The starting design is a 64-residue helical minibinder set against a histidyl-tRNA synthetase from Thermomonosporaceae. Its structures and binding outcomes, however plausible, are computed rather than measured.

Target: MSLVNGDQSADELHGPEKEPYVFLERLAMELNSQQRMRARTERTAGGAWVRVVNPKTGWFSERVKCYPDPLSGNVLCFWWEWGSKIGTADDVPGSAAVIARVLDPEPELSTGTVKTGDA

Starting design: MSKEEIIKEAKKIARELVKKGKVDELESLLKKTLKKLGKDNDIETPAELFKFFVNLAEEYLKNN

A model of the two together, with the target as the first chain:
Amino acid sequence: MSLVNGDQSADELHGPEKEPYVFLERLAMELNSQQRMRARTERTAGGAWVRVVNPKTGWFSERVKCYPDPLSGNVLCFWWEWGSKIGTADDVPGSAAVIARVLDPEPELSTGTVKTGDA
Amino acid sequence: MSKEEIIKEAKKIARELVKKGKVDELESLLKKTLKKLGKDNDIETPAELFKFFVNLAEEYLKNN
């Protein structure tokens, strides 16, 4: 029992420093500020996530989760619901850019012009 | 089997769903396809699939 007193473990009771939903709230704010996506943080007893929809379509929405990446030293990351990593949680602008690229891949998609729609 | 085959099959099925007026199944098909492709670092594949599925859904809405 002499090893317990060496680490001041009582200090950890007052300060959970890494809360995934704090990062999720920052992500939702960033997505909404860019005005390309509509985002909302949702909380349940089982966890929290950001629900994102491209307002141009309105019916393809995705949920983004935040949890550690065990392959990267448990760094908190944002994740697609299908399991792919989006980016590190401390790089909120970078993660928001990836989300927008996937959900709104061409900002000027209003026509089925020459480019990609027919080939 | 391969990722290319998974994508090609998903696009084929998506077109058939739209022809049959079953656009409400497109989101489910997209999510299943992304899950089959699995975890990777590739941003372009999900972006291409979303663009393809969105265009199909919008084409249907324009006709209905």
């Amino acid at each position: 029992m002499s090893l317990v007193n060496g680490d001041q473990s009582a200090d950890e009771l007052h300060g959970p420093e890494k809360e995934p939903y704090v990062f999720l709230e920052r992500l939702a704010m960033e997505l909404n500020s860019q005005q390309r996506m509509r985002a909302r943080t949702e909380r349940t007893a089982g966890g929290a996530w950001v629900r994102v929809v491209n307002p141009k379509t309105g019916w393809f929405s995705e949920r983004v989760k935040c949890y550690p990446d065990p392959l990267s030293g448990n760094v908190l990351c944002f994740w697609w619901e299908w399991g792919s990593k989006i980016g590190t949680a401390d790089d909120v602008p970078g993660s928001a850019a990836v989300i927008a690229r996937v959900l709104d891949p061409e900002p000027e998609l209003s026509t089925g012009t020459v480019k990609t729609g027919d080939a | 089997m391969s990722k290319e085959e998974i994508i090609k099959e998903a696009k084929k099925i998506a077109r058939e769903l739209v022809k049959k007026g079953k656009v409400d199944e497109l989101e489910s098909l997209l999510k299943k396809t992304l899950k089959k492709l699995g975890k990777d670092n590739d941003i372009e594949t999900p972006a291409e699939l979303f663009k393809f599925f969105v265009n199909l859904a919008e084409e249907y809405l324009k006709n209905n």

The binder's second and third helices lie across the target's aromatic loop residues Trp59, Phe60 and Trp82. The third also meets a target helix bearing Val98, Arg101, Val102 and Leu103. Each trial mutates the incumbent, the best design so far.

## Trial 1: Ile43Arg and Phe53Val

In the binder's third helix, Ile43 rests on target Val98 and Arg101, and Phe53 on target Phe60. Given Ile43Arg and Phe53Val, the variant is expected to fall far short of the incumbent in binding. No reliable pose emerges. Repulsion from Arg101 or the loss of aromatic packing could be responsible.

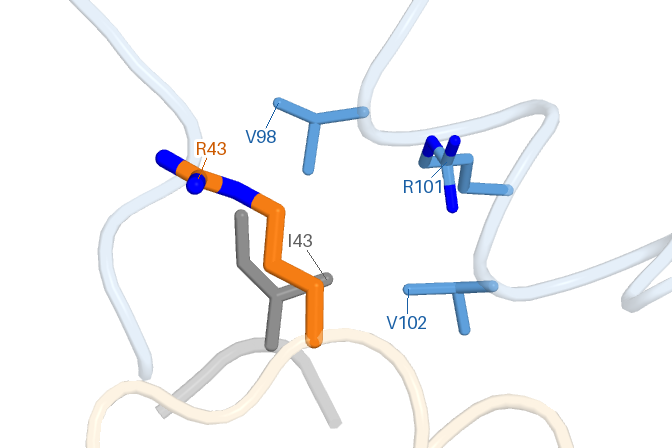
Ile43Arg, with the old side chain gray, the new one orange, and target Val98, Arg101 and Val102 blue. These views use one predicted model apiece and draw its polar contacts as dashes; the discussion ignores those that don't recur across predictions.

## Trial 2: Leu34Met

Leu34, in the binder's second helix, touches target Trp82. The Leu34Met variant is predicted to bind about as well, and the incumbent stays. Methionine keeps the contact, while binder Ile43 gains target Val102. Either nonpolar chain seems to suit the indole ring.

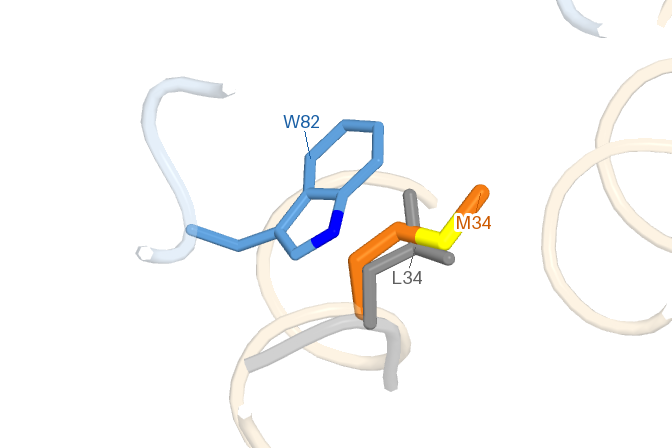
Leu34Met beside target Trp82.

## Trial 3: Ala47Asp

The change is Ala47Asp, where the third helix meets target Val102. The predicted hold on the target is far looser, and the binder cannot be placed with confidence. A carboxylate probably pays heavily for shedding water against this nonpolar surface.

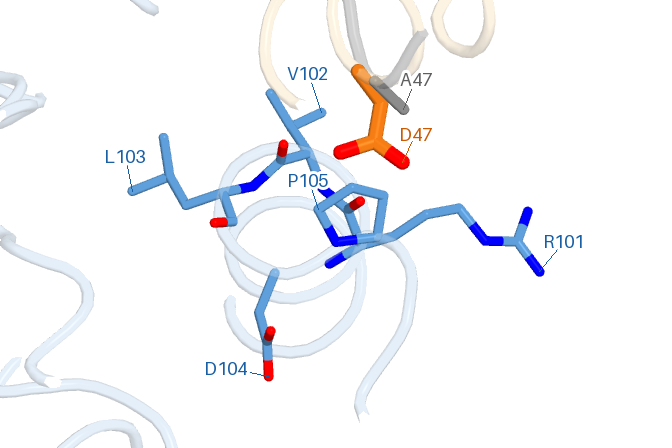
Ala47Asp laid onto the incumbent's pose, near target Arg101, Val102 and Pro105.

## Trial 4: Leu26Asp and Ala57Val

Binder Leu26, in the second helix, contacts target Phe60, and Ala57, in the third, contacts target Trp59. The prediction is that Leu26Asp with Ala57Val greatly weakens binding. The pose becomes uncertain. A charge beside Phe60 is a plausible cause, though valine's share is unknown.

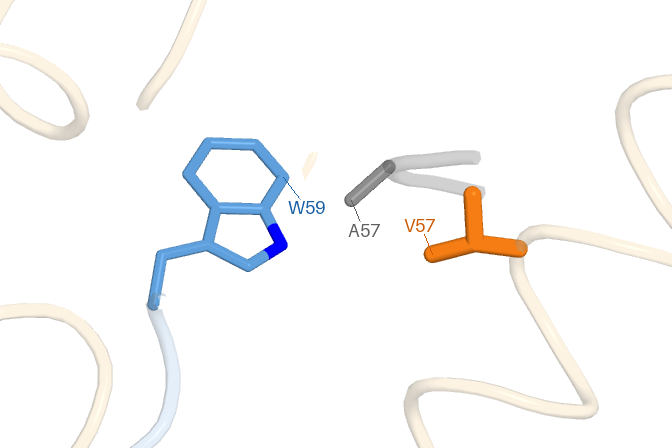
Ala57Val laid onto the incumbent's pose, beside target Trp59.

## Trial 5: Glu27Asp and Leu34Ile

Binder Glu27 lies against target Phe60 and hydrogen-bonds to the backbone of Ser61, while Leu34 meets target Trp82. With Glu27Asp and Leu34Ile in place, predicted binding falls. Both ring contacts survive, but the shorter aspartate loses the hydrogen bond and sits near the like charge of target Glu62. That may explain the decline, although isoleucine could contribute.

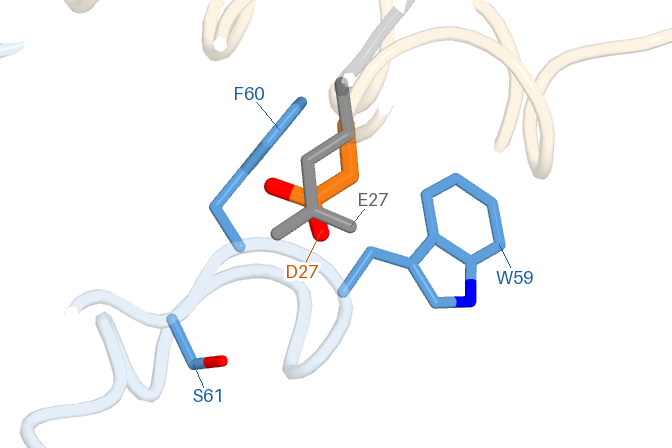
Glu27Asp with target Trp59, Phe60 and Ser61.

## Trial 6: Ile43Leu

Ile43Leu moves the branch point of the side chain touching target Val98 and Arg101. Given this mutation, the variant is expected to roughly equal the incumbent in binding, and it is not adopted. Leucine keeps only Val98, suggesting that the exact fit against Arg101 matters little.

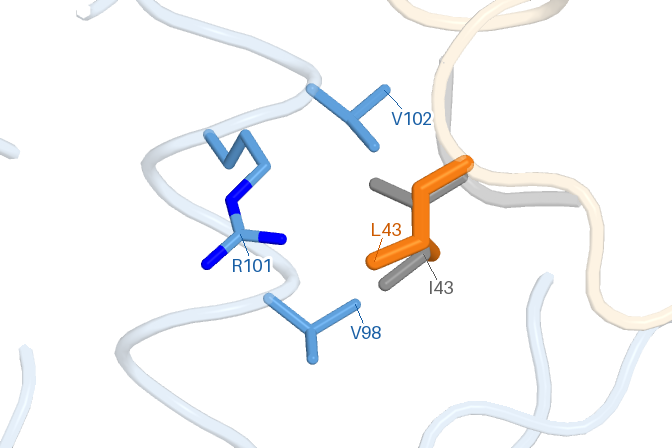
Ile43Leu with target Val98, Arg101 and Val102.

## Trial 7: Leu34His and Pro46Thr

Binder Leu34 and Pro46 both touch target Trp82, and the proline also reaches Val102. The variant with Leu34His and Pro46Thr is predicted to bind worse, and it has no dependable pose. Both mutations bring polar groups to a nonpolar contact, so either may be at fault.

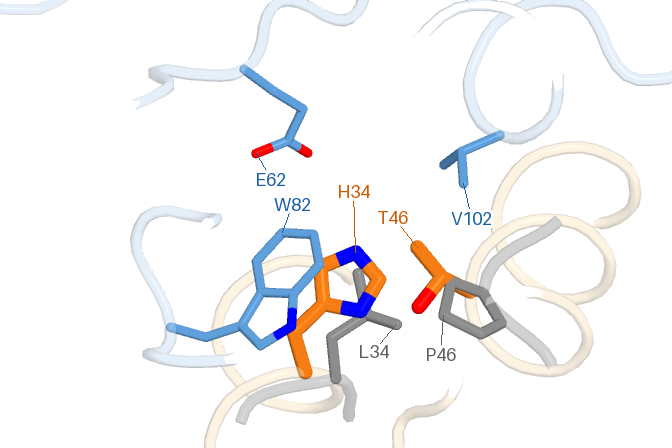
Pro46Thr and Leu34His with target Glu62, Trp82 and Val102.

## Trial 8: Ala57Met

The change is Ala57Met, lengthening a side chain that touches target Trp59. The modelled hold is tighter, and this variant becomes the incumbent.

Met57 reaches both Trp59 and Phe60. Binder Val54 and Glu58 also gain Trp59 as Val23 loses it, and binder Lys51 forms a salt bridge with target Glu106. The flexible chain probably covers aromatic surface beyond alanine's reach.

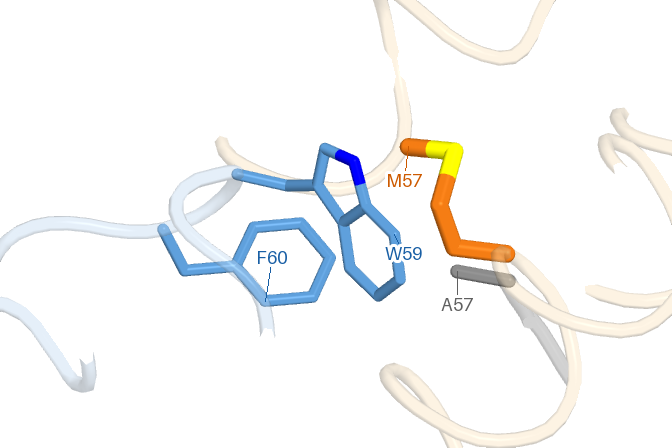
Ala57Met with target Trp59 and Phe60.

## Trial 9: Lys3Glu

Lys3, in the binder's first helix, has no lasting contact with the target. With Lys3Glu in place, computed binding falls. Glutamate makes no steady contact either, yet salt bridges from binder Glu44 to target Arg101 and from binder Lys51 to target Glu106 disappear. Local contacts do not explain this distant effect.

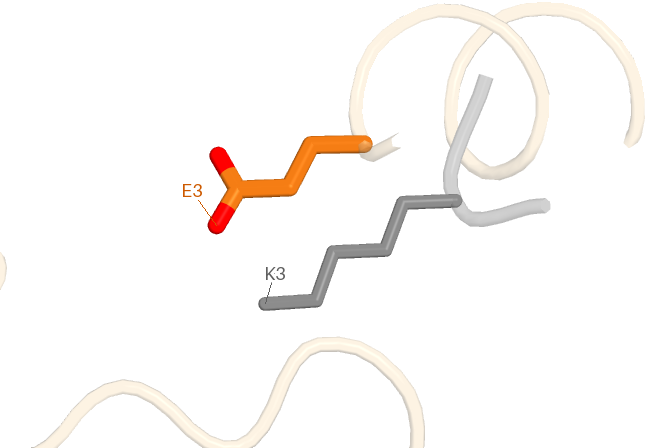
Lys3Glu, with no target residue close enough to draw.

## Trial 10: Leu26Glu

Leu26Glu puts an acid where leucine meets target Phe60. The expectation is that it weakens binding severely. No trustworthy pose is found. As with aspartate earlier, a charged group seems ill suited to this aromatic contact.

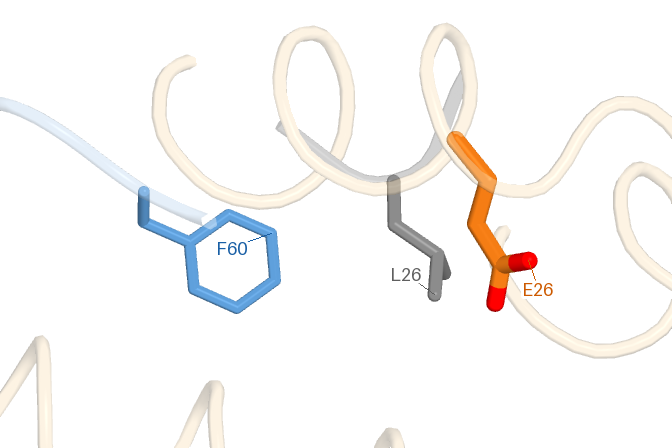
Leu26Glu laid onto the incumbent's pose, beside target Phe60.

## Trial 11: Lys51His and Met57Ile

Binder Lys51 pairs with target Glu106, and Met57 spans target Trp59 and Phe60. Given Lys51His and Met57Ile, the variant is expected to fall short of the incumbent in binding. Histidine touches target Pro105 and forms no salt bridge. Isoleucine retains both rings, but binder Val54 loses Trp59. Either mutation could carry the cost.

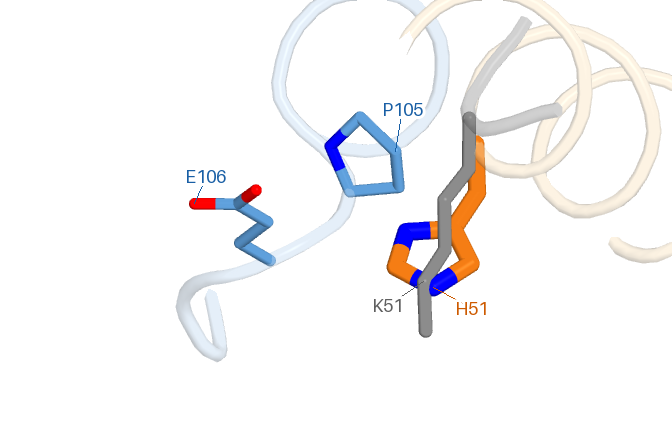
Lys51His with target Pro105 and Glu106.

## Trial 12: Ala47Leu

Ala47Leu adds nonpolar bulk where alanine meets target Val102. The variant is predicted to bind far worse. Leucine lies against target Arg101 instead, and the binder loses its salt bridge to Glu106 and some packing on Trp59 and Phe60. Since aspartate also fares badly, this position probably has room only for a small side chain.

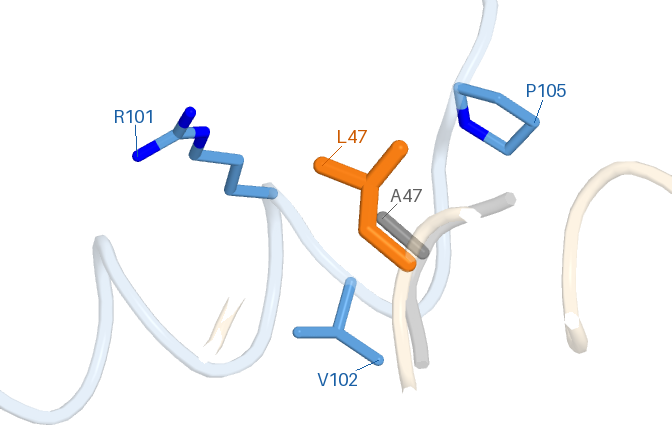
Ala47Leu with target Arg101, Val102 and Pro105.

## Trial 13: Met57Phe

The change is Met57Phe, placing a ring where methionine touches target Trp59 and Phe60. The predicted hold is looser. Phenylalanine keeps only Trp59, and binder Val54 loses its own contact with that residue. This ring apparently fits less well than methionine does.

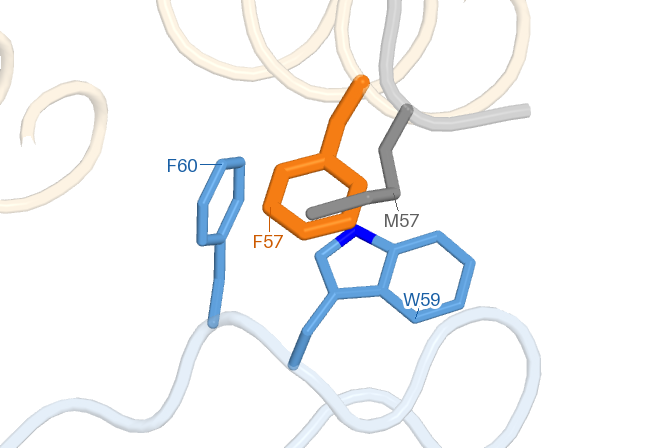
Met57Phe with target Trp59 and Phe60.

## Trial 14: Leu26Phe

Leu26Phe makes the binder's contact with target Phe60 aromatic. The prediction is that it greatly weakens binding, and no convincing pose results. Taken with the acidic replacements, this suggests that leucine's size and shape matter along with its nonpolar character.

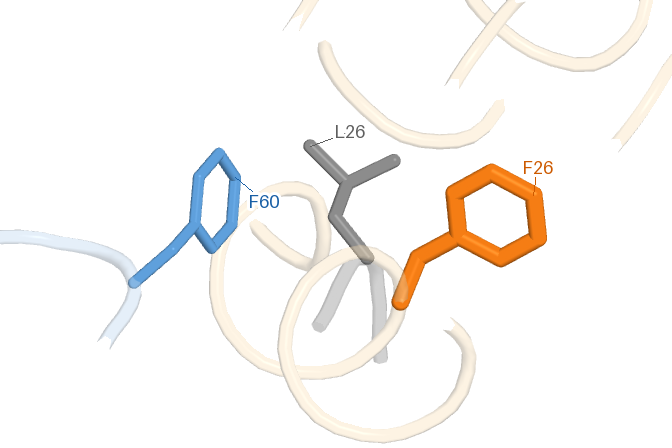
Leu26Phe laid onto the incumbent's pose, beside target Phe60.

## Trial 15: Asp40Leu and Phe53Trp

Asp40, in a binder loop, grazes target Ser84, while Phe53 rests on target Phe60. With Asp40Leu and Phe53Trp in place, predicted binding falls steeply. Tryptophan keeps Phe60, but leucine finds no steady partner. Binder Ile43 loses target Val98, and binder Glu44 its salt bridge to Arg101. An altered loop or the larger ring may shift the third helix.

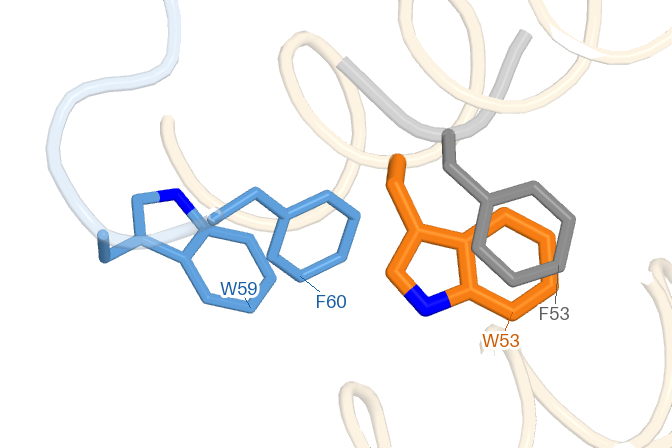
Phe53Trp with target Trp59 and Phe60.

## Trial 16: Lys51His

Lys51His, now alone, replaces the lysine paired with target Glu106. Given this mutation, the variant is expected to fall short of the incumbent in binding. Histidine again settles on target Pro105. Shorter and mostly uncharged, it probably cannot supply the attraction that lysine does.

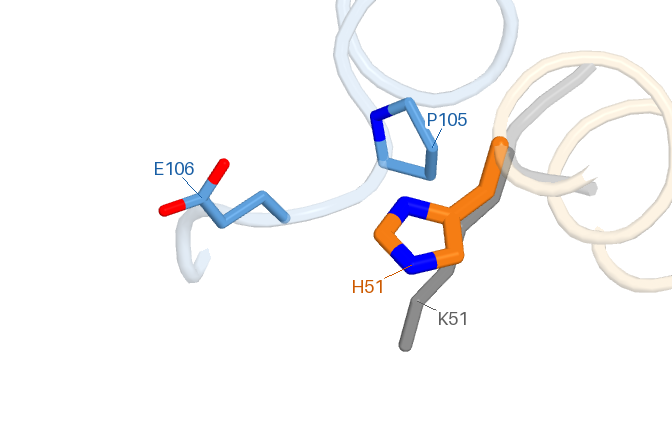
Lys51His beside target Pro105 and Glu106.

## Trial 17: Val54Asn and Met57Trp

Binder Val54 touches target Thr57, Trp59 and Phe60, and binder Met57 shares the two aromatic partners. The variant with Val54Asn and Met57Trp is predicted to bind better and becomes the incumbent.

Asn54 keeps Thr57 and Trp59 and adds a hydrogen bond to the latter, against which the new tryptophan also lies. Binder Leu26 switches from Phe60 to Trp59, and binder Leu30 gains both. Binder Phe53 leaves Phe60, and Phe50 leaves target Glu62. The gain plausibly comes from enclosing Trp59, but neither mutation can be credited alone.

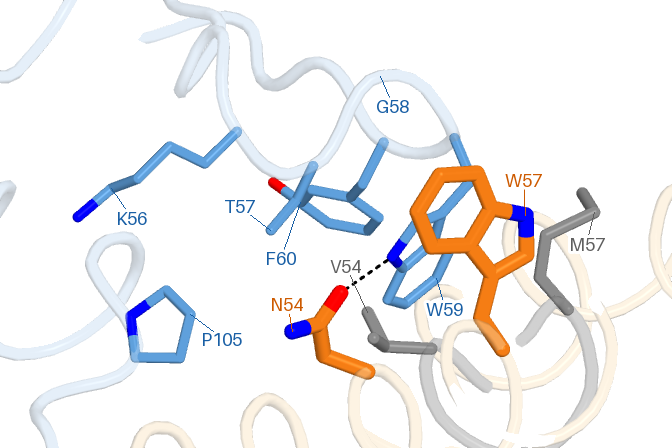
Val54Asn and Met57Trp with target Thr57, Trp59 and Phe60.

## Trial 18: Lys39Pro and Trp57Met

Lys39, in a binder loop, touches target Gly83, and binder Trp57 meets target Trp59. The changes are Lys39Pro and Trp57Met, and the modelled hold is looser. Proline keeps Gly83 and methionine reaches Trp59 and Phe60, but binder Leu26 and Leu30 lose Trp59. Tryptophan may help organize that cluster, although a loop stiffened by proline could also explain the decline.

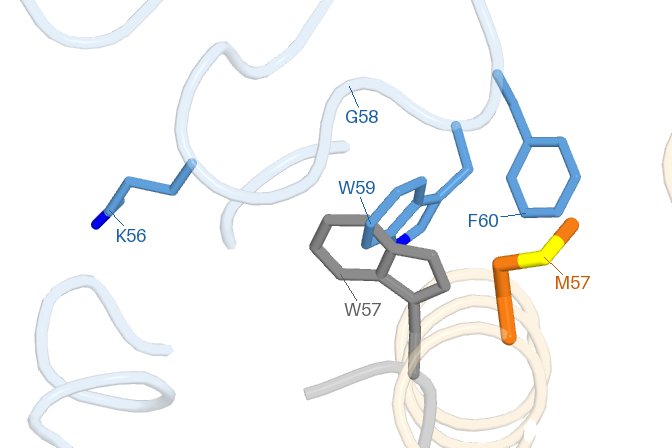
Trp57Met with target Trp59 and Phe60.

## The final design

The best design comes from trial 17 and is predicted to bind far better than the start, with a confidently modelled interface. It carries Val54Asn and Ala57Trp, the latter reached by way of methionine.

Final design: MSKEEIIKEAKKIARELVKKGKVDELESLLKKTLKKLGKDNDIETPAELFKFFNNLWEEYLKNN

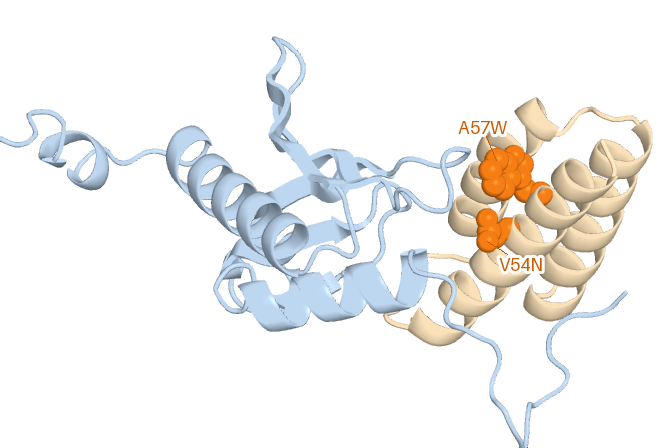
The final complex, with the target pale blue, the binder pale orange, and the side chains from Val54Asn and Ala57Trp as orange spheres.

## What the target wants

The predictions favor a binder that surrounds target Trp59, here with Leu26, Glu27, Leu30, Phe50, Phe53, Asn54 and Trp57. The best pairing tried is a hydrogen-bonding asparagine at binder position 54 with tryptophan at 57. When valine occupies 54, methionine at 57 does better than alanine or phenylalanine.

Elsewhere on the binder, they favor leucine at 26, a small residue at 47, and aliphatic chains at 34 (leucine or methionine, against target Trp82) and 43 (isoleucine or leucine, against target Val98). Glu27, which reaches the backbone of target Ser61, seems worth keeping, as do Pro46 and Phe53, although each is changed only alongside another mutation. Lysine is preferred to histidine at 51, even though its salt bridge is not among the final contacts.

The predictions weigh most clearly against an acid or a phenyl ring at 26 and against charge or bulk at 47. They also disfavor reversing the charge of binder Lys3, although it lies away from the interface.